# Mutating a nanobody against a Pseudoclavibacter cation transporter

The site on this target posed a problem of mixed chemistry. Its strands placed nonpolar side chains among arginines, threonines and a histidine, with further charges in the nearby loops. A binder had to cover that surface while finding partners for any polar groups it shielded from water.

The target was a cation transporter from an unclassified Pseudoclavibacter, possibly just one domain of it, and the binder was a nanobody (VHH). All structures were models, and every effect on binding was a prediction from scoring them, not a measurement.

Target sequence: MPMTSANTAPSRLRLILHVPDGLPEAAEVQRLRSAVDSLPGVSAAQVRTGHMQLDGTPVVTVDYSSVGPATPVDSLTGILAAIRSILDDRVESISVDQDPAK

Starting nanobody: QVQLVESGGGLVQAGGSLRLSCAVSGRTSSTASVGWFRQAPGKEREFVATIRWSDGSTLYADSVKGRFTISRDTAKNMVFLQMNSLKIEDTALYYCAVKLDPETYLVIFDDDFDYWGQGTQVTVSS

Backbone model:
């Protein structure tokens, strides 16, 4: 736990999963949500679907916060593993958005 | 401040066609996008298509590409969804929705449109 918090560390991360071949099925989204929710150190997880405003690329987003003294970055490896396990090669790229406005 | 009224739903046989209309009233902007969503019983509401008001650019869900066409009439403030080659799985309540000022967002979420119509039922029979 940072005792003095001299800088504003992100409290929440949004991973924007670019899925240009199409959105996954609702069951796959729910499996991803469940997997992320079960990871240690993860709180307030949210998995949503949408598209990039600029070019219409379909996306899945994974938003989450950390529990206790951890930061969201501490859980990143576990979240990426869950994404790979459920969506595998359908994710072309991942963008990161810190403290998303909404 | 924006009101949306859908029409054109009904009962149609598989392989048939329907055209849905959405009348948009109230203040809109050239940067708004208008979309169609649908919800089948027991399922989540899902994105079907959007059209950007300013330039007419479109986006379609994979499940409807090549069968559905979204279009707009800017003079009449209307948006249309032409649905061809209808399948039983297209049966749903279809909603028109508006997202104002989507250009201020990096991602446009399916569940975060600003205004919604009441929906029009499309039922596809075998």
């Amino acid at each position: 736990m940072p005792m003095t918090s001299a800088n504003t560390a992100p409290s929440r991360l949004r991973l924007i999963l670019h899925v240009p071949d199409g959105l996954p099925e609702a069951a796959e989204v729910q499996r991803l949500r469940s997997a992320v929710d079960s990871l240690p150190g993860v709180s307030a997880a949210q998995v949503r679907t949408g598209h990039m405003q600029l070019d219409g690329t379909p996306v899945v987003t994974v938003d989450y916060s950390s529990v206790g003294p951890a930061t969201p970055v501490d859980s990143l490896t576990g979240i990426l593993a869950a994404i790979r396990s459920i969506l595998d090669d359908r994710v072309e790229s991942i963008s990161v958005d810190q403290d998303p406005a909404k | 401040q924006v009101q949306l009224v859908e029409s054109g739903g009904g009962l149609v046989q598989a392989g048939g066609s329907l055209r849905l209309s959405c009348a948009v009233s109230g203040r809109t902007s050239s940067t708004a996008s208008v979309g169609w969503f649908r919800q089948a019983p027991g399922k989540e509401r899902e994105f079907v298509a959007t059209i950007r008001w300013s330039d007419g650019s479109t986006l379609y869900a994979d499940s409807v590409k090549g069968r559905f066409t979204i279009s707009r009439d800017t003079a009449k403030n209307m948006v249309f969804l032409q649905m061809n080659s209808l399948k039983i799985e297209d049966t749903a309540l279809y909603y028109c929705a508006v997202k104002l000022d989507p250009e201020t967002y990096l991602v446009i979420f399916d569940d975060d449109f600003d205004y919604w119509g009441q929906g029009t039922q499309v039922t596809v029979s075998s």

Residues were numbered sequentially along each chain, not by an antibody scheme. The starting design bound mainly through CDR3: binder residues L106 to D111 ran along target R48 to Q53, also reaching target R14, I16, V59 and T61. Binder L59, in CDR2, rested on target G56. Each mutant was built on and compared with the reference, the best design up to that point.

## 1. Y105D

Y105D, in CDR3, made the modelled interaction stronger. The tyrosine had only grazed target Q53 and K102, whereas the aspartate formed a salt bridge with K102. Trading a little-used ring for a charge complementary to the lysine probably explained the gain. This mutant became the reference.

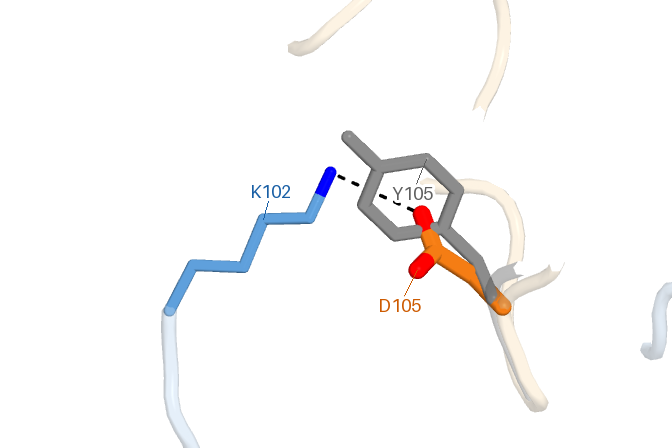
Y105D beside target K102, with the old side chain gray, the new one orange and the target's residues blue. These views use one predicted model apiece and draw its polar contacts as dashes; the description keeps to bonds found in a majority of the models.

## 2. D111Y

With D111Y, the design was far less likely to bind, by the model. The CDR3 aspartate's salt bridge with target R48 gave way to a ring lying against that arginine, and binder L106 lost contact with target M52. The ring may have been too bulky here, although this mutant could not separate size from charge. The reference stood.

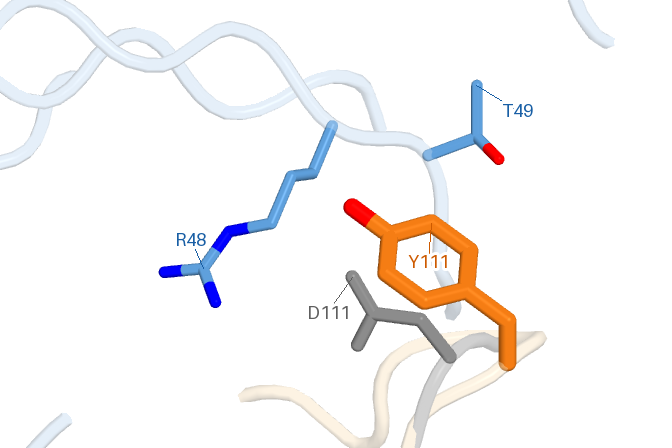
D111Y with target R48 and T49.

## 3. V107S

V107S was predicted to be severely damaging and was dropped. The CDR3 valine had sat against target I16 and V59, and the serine mutant could not be placed reliably on the target. A small hydroxyl-bearing side chain was presumably a poor cover for that hydrophobic patch.

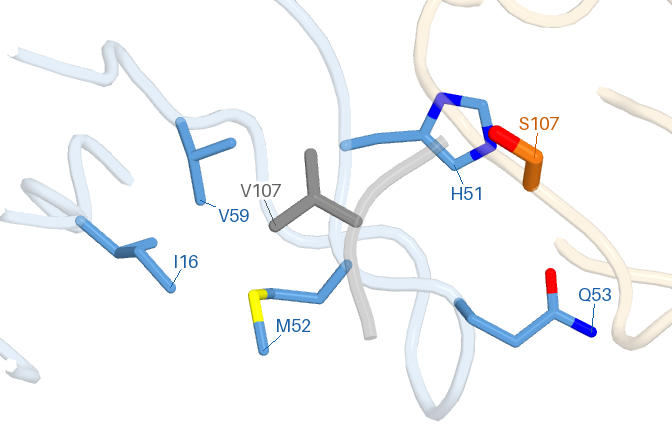
V107S laid onto the earlier design's pose, with target I16, M52 and V59.

## 4. F109Y and D110F

The CDR3 pair F109Y and D110F left the score essentially unchanged. The phenylalanine at 109 had contacted target R14, R48 and T61. Tyrosine still lay against R48 and T61, and hydrogen-bonded to R14 and T61. F110 kept the backbone hydrogen bond with target T49 but lost the aspartate's other contacts there. Binder D105 gained a salt bridge with target R14, while binder L106 left target M52. Gains and losses may have cancelled, and the reference was retained.

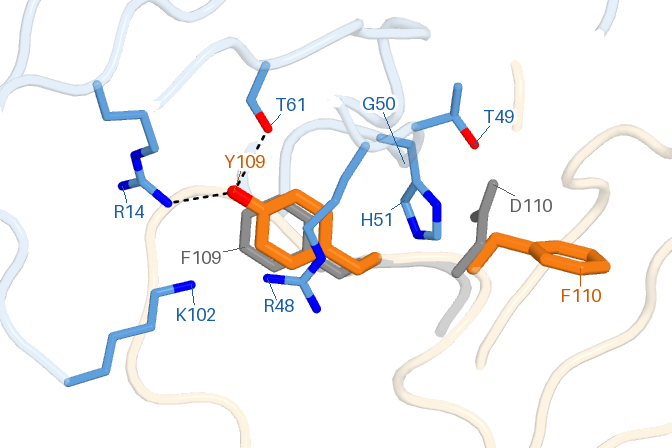
F109Y and D110F with target R14, R48, T49 and T61.

## 5. F109L and D110N

F109L with D110N was superior by the score. Leucine kept the contacts with target R48 and T61 but no longer reached R14. Asparagine, a neutral near-match for aspartate, preserved both hydrogen bonds to target T49, though with less packing.

Elsewhere, binder E44, E103 and D112 gained contacts with target T49, Q53 and K102, respectively, while binder L106 and V107 lost target M52 and V59. The pair may have let the nanobody settle differently, but neither mutation could be credited alone. Both were carried forward with Y105D as the new reference.

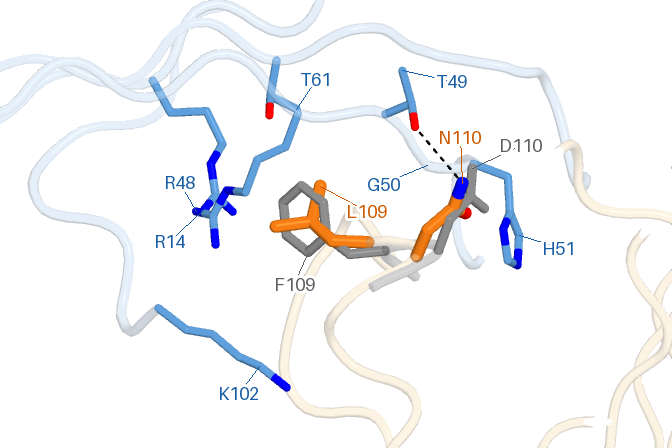
F109L and D110N with target R14, R48, T49 and T61.

## 6. L59G

The modelled interaction became much weaker with L59G. The CDR2 leucine had leaned on target D55 and G56, whereas glycine only brushed G56. Despite added contacts at binder V107 and N110, framework G42 lost its backbone hydrogen bond with target A26, and framework E44 left target L23 and V29. The leucine may therefore have helped set the nanobody's angle of approach. It stayed in the reference.

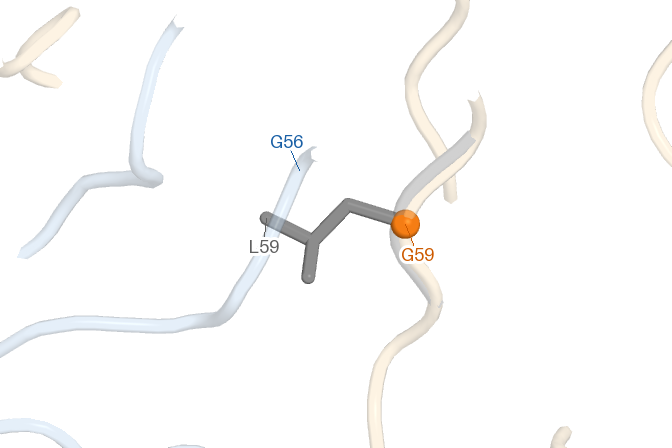
L59G near target G56, with the old binder laid onto the new pose.

## 7. I108L and L109A

Combining I108L and L109A in CDR3 was predicted to be highly damaging. Binder I108 had lain against target H51 and Q53, with a backbone hydrogen bond to H51, and binder L109 had covered target R48 and T61. The mutant had no dependable binding pose and was discarded. Losing the strand-favoring branch at 108, most of the side chain at 109, or both could have been responsible.

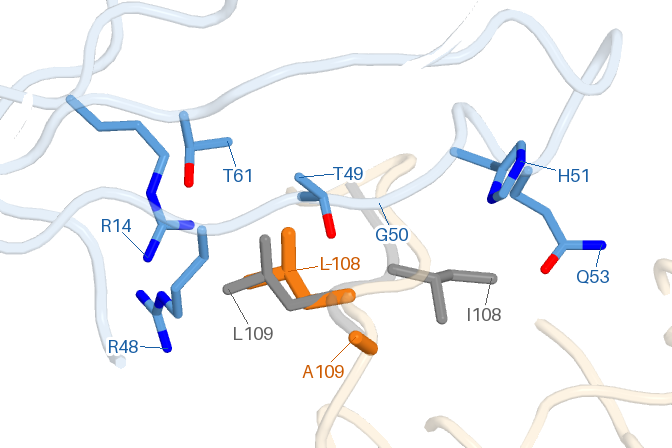
I108L and L109A with target R48, H51, Q53 and T61.

## 8. L59V and V107L

The mutant carrying L59V and V107L was far inferior by the score. Binder V59 kept target D55 but lost G56. The longer leucine at 107 spread from target I16 onto R14 and T61, while framework E44 lost target L23. Both mutations preserved hydrophobicity, suggesting that shape mattered at one or both positions. Neither was kept.

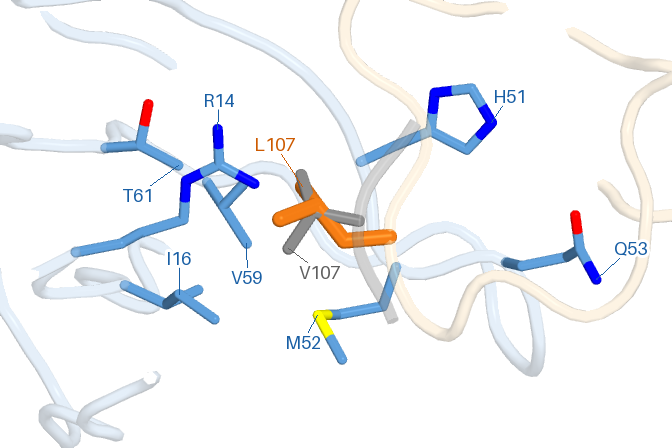
V107L with target R14, I16, V59 and T61.

## 9. E103V and N110K

E103V and N110K, both in CDR3, together weakened the modelled interaction. The glutamate's contact with target Q53 and the asparagine's hydrogen bonds with target T49 disappeared, and neither replacement found a lasting partner. Binder A61, D62 and K65 gained contacts around target H51, D55 and G56, but binder E44, F47 and I108 each lost one. This suggested a shifted pose, with no way to divide the blame. The reference was unchanged.

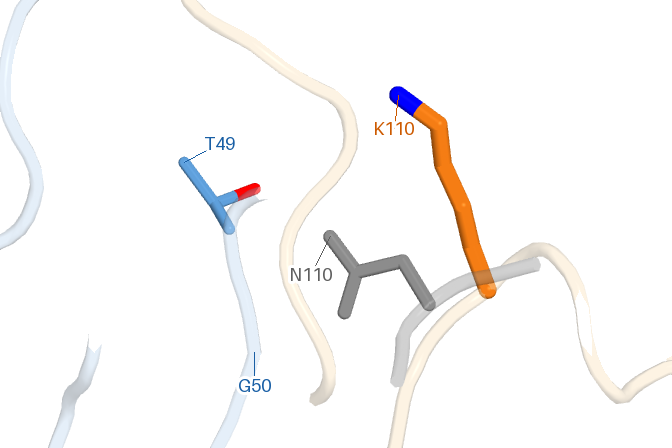
N110K with target T49 and G50.

## 10. D111S

D111S was predicted to be tolerated, scoring about level with the reference without replacing it. Serine gave up the salt bridge and made only glancing contact with target R48. Binder E46 and T104 gained contacts, while binder E103 and D112 lost theirs. The salt bridge thus appeared dispensable in this background, which pointed to bulk as the likelier problem with the earlier tyrosine.

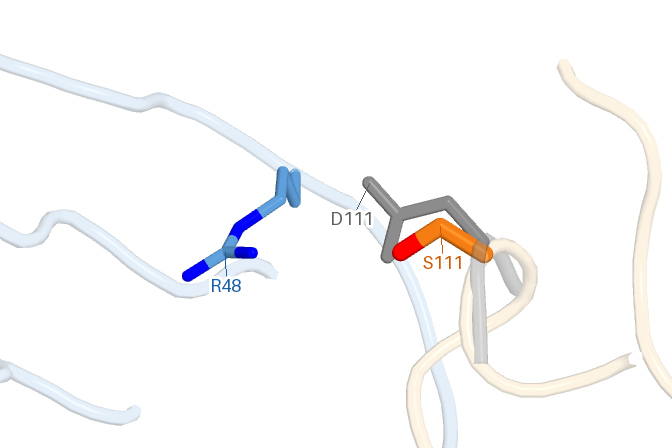
D111S beside target R48.

## 11. T104N and L109Y

By the model, T104N with L109Y made binding much less likely. Neither residue at CDR3 position 104 engaged the target consistently. Binder Y109 kept target R48 and T61, reached K102 and hydrogen-bonded to R14 and T61. Binder E46 and L106 also gained contacts, although binder E103 and D112 lost target Q53 and K102. The contacts did not readily explain so large a drop, particularly as Y109 had been tolerated alongside F110. The pair was rejected.

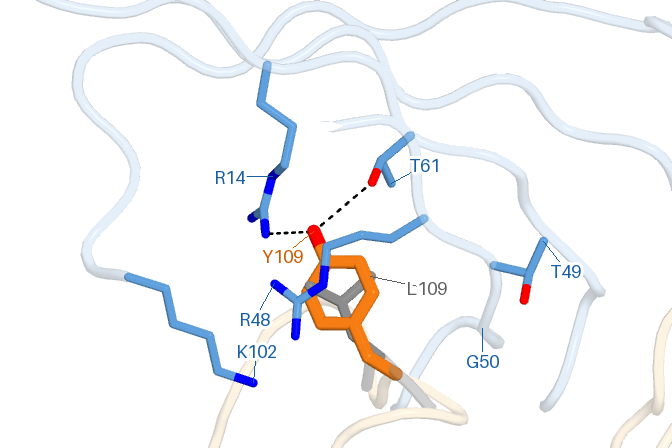
L109Y with target R14, R48, T61 and K102.

## 12. K99R

K99R was inferior by the score. The CDR3 lysine had sat near the like charge of target K102, while arginine made no persistent target contact. Binder L106 regained target M52, but binder E44 and E103 lost target L23 and Q53. Any relief from repulsion was perhaps outweighed by these indirect losses, and the lysine was retained.

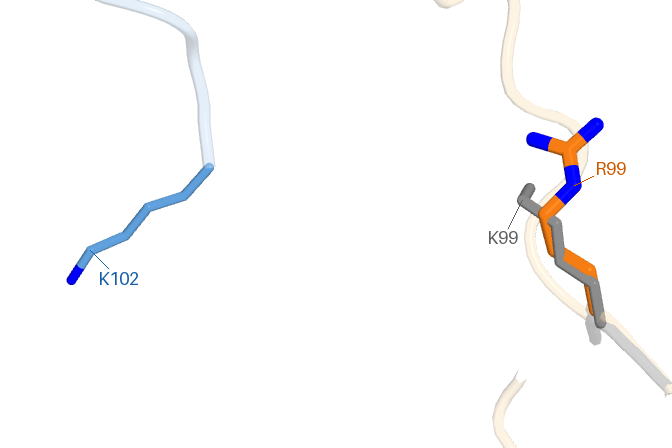
K99R near target K102.

## 13. I108S and D112W

A large predicted loss of binding followed I108S and D112W. In the reference CDR3, I108 had contacted target H51 and Q53, and D112 had formed a salt bridge with target K102. The model found no convincing placement for the mutant. Either stripping away the nonpolar side chain or replacing the acid with a large ring could have caused this. Neither mutation went forward.

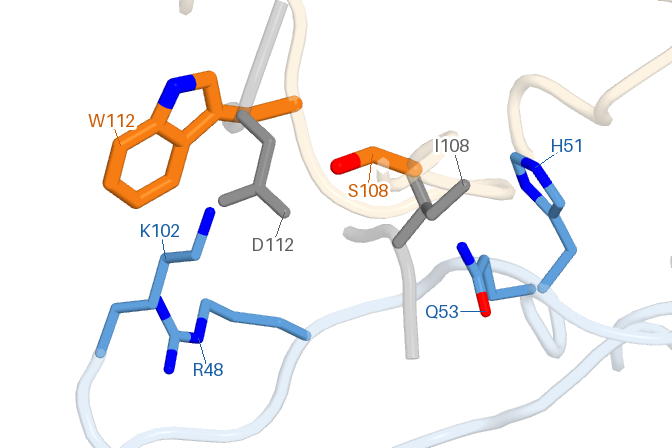
I108S and D112W laid onto the earlier design's pose, with target H51, Q53 and K102.

## 14. L59A

L59A greatly weakened the modelled interaction and was set aside. Alanine held neither of leucine's contacts with target D55 and G56. Binder L106 and N110 gained some packing, but binder E103 lost target Q53 and, as with glycine, framework G42 lost its hydrogen bond with target A26. A methyl group was apparently too short to brace the nanobody against this part of the target.

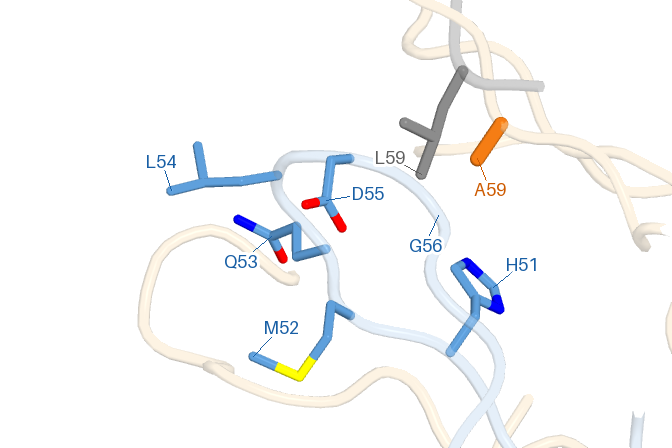
L59A with target L54, D55 and G56.

## 15. L59E and D112F

L59E with D112F scored far below the reference, which stayed in place. Binder E59 only skimmed target Q53 to G56, and its negative charge was probably ill-suited to the neighborhood of target D55. Binder F112 still touched target K102 but could not form the salt bridge. Either change could have accounted for the decline.

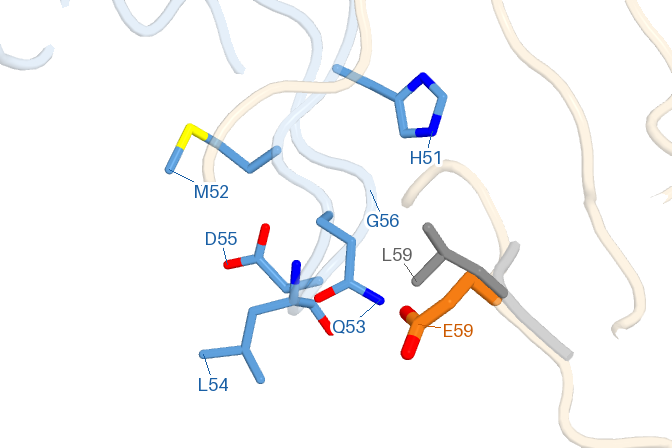
L59E with target Q53, L54, D55 and G56.

## 16. L106W

The modelled interaction was about as strong with L106W as without it. Both leucine and tryptophan at this CDR3 position made a backbone hydrogen bond with target Q53. A contact through the main chain plausibly left room for quite different side chains. With no clear gain, the reference kept its leucine.

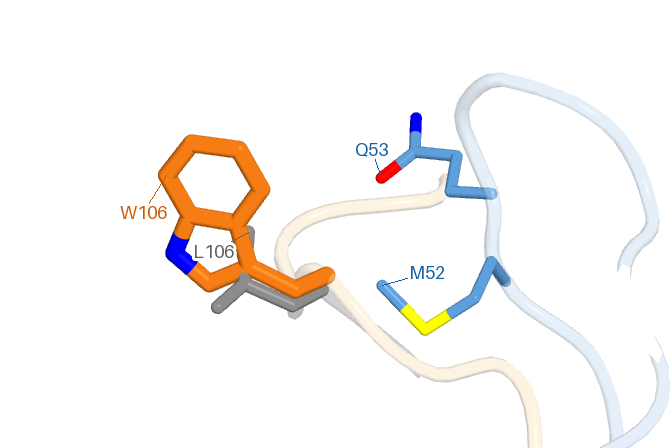
L106W with target M52 and Q53.

## 17. L109M

L109M made the design much less likely to bind, by the model. Methionine kept target R48 and T61 and added R14. Next to it, binder N110 gained packing but traded a hydrogen bond to target T49 for one to H51. Binder E44 and D112 lost target L23 and K102. The longer, flexible side chain may have nudged the loop out of position, and it was not adopted.

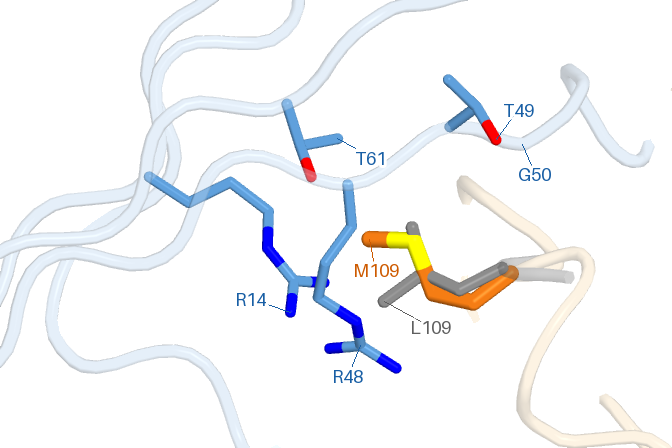
L109M with target R14, R48, T49 and T61.

## 18. N110S

N110S was predicted to be strongly damaging, leaving the reference as it was. Serine kept neither hydrogen bond with target T49, not even the backbone one. Binder E46 and D62 gained contacts, but binder F47 and L59 lost target G56, and binder E44 lost target L23. As in the K110 mutant, release from T49 seemed to accompany a wider rearrangement.

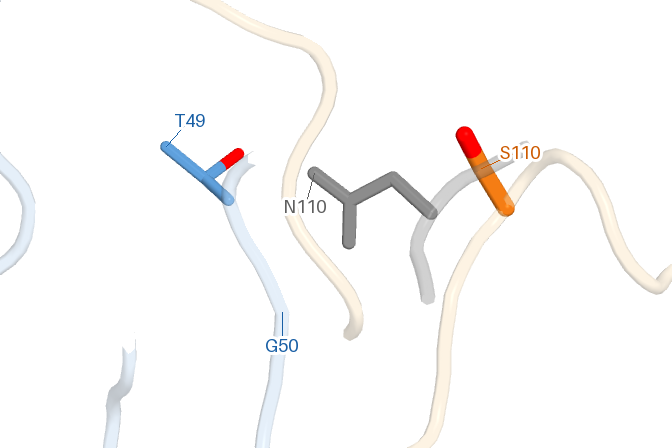
N110S with target T49 and G50.

## The resulting design

The best design was mutant 5, carrying Y105D, F109L and D110N. It was far superior to the start by the score, and its interface was predicted with confidence.

Final nanobody: QVQLVESGGGLVQAGGSLRLSCAVSGRTSSTASVGWFRQAPGKEREFVATIRWSDGSTLYADSVKGRFTISRDTAKNMVFLQMNSLKIEDTALYYCAVKLDPETDLVILNDDFDYWGQGTQVTVSS

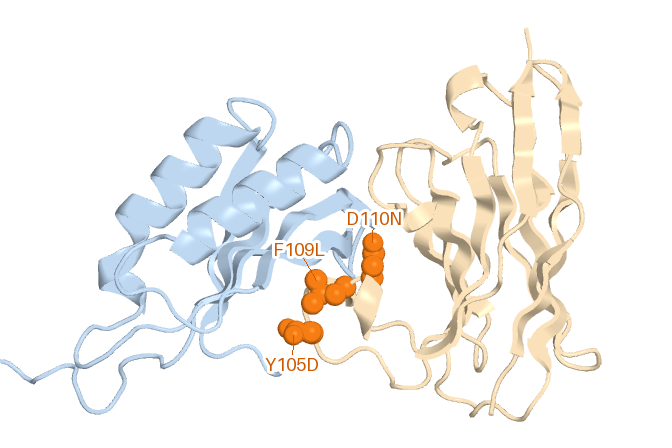
The final complex, with the target pale blue, the binder pale orange and side chains that differ from the start as orange spheres.

## What the predictions favored

The predictions favored a CDR3 paired with the target's strand, through backbone hydrogen bonds from binder 106, 108 and 110 to target Q53, H51 and T49. Its nonpolar side chains did best as valine at 107 over target I16, isoleucine at 108 against target H51 and Q53, and leucine at 109 on target R48 and T61. Asparagine at 110 added a second hydrogen bond to T49. The preference at 108 rested only on double mutants.

Outside CDR3, the model favored leucine at binder 59 against target D55 and G56. The framework also contributed: binder G42 to E44 met the target around L23 to V29, including a salt bridge from binder K43 to target E25, and binder F47 rested on target H51 and G56.

Acidic side chains appeared to suit target K102. D105 gave an early predicted gain, although binder D112 held that salt bridge in the final model. Binder 106 accepted tryptophan and binder 111 accepted serine.

The mutations to avoid, by these predictions, were shortening L59, serine at 107 or 110, methionine at 109, tyrosine at 111 and arginine at 99. Extra contacts or similar chemistry did not ensure a better score, and the favored design kept CDR3, CDR2 and the framework engaged together.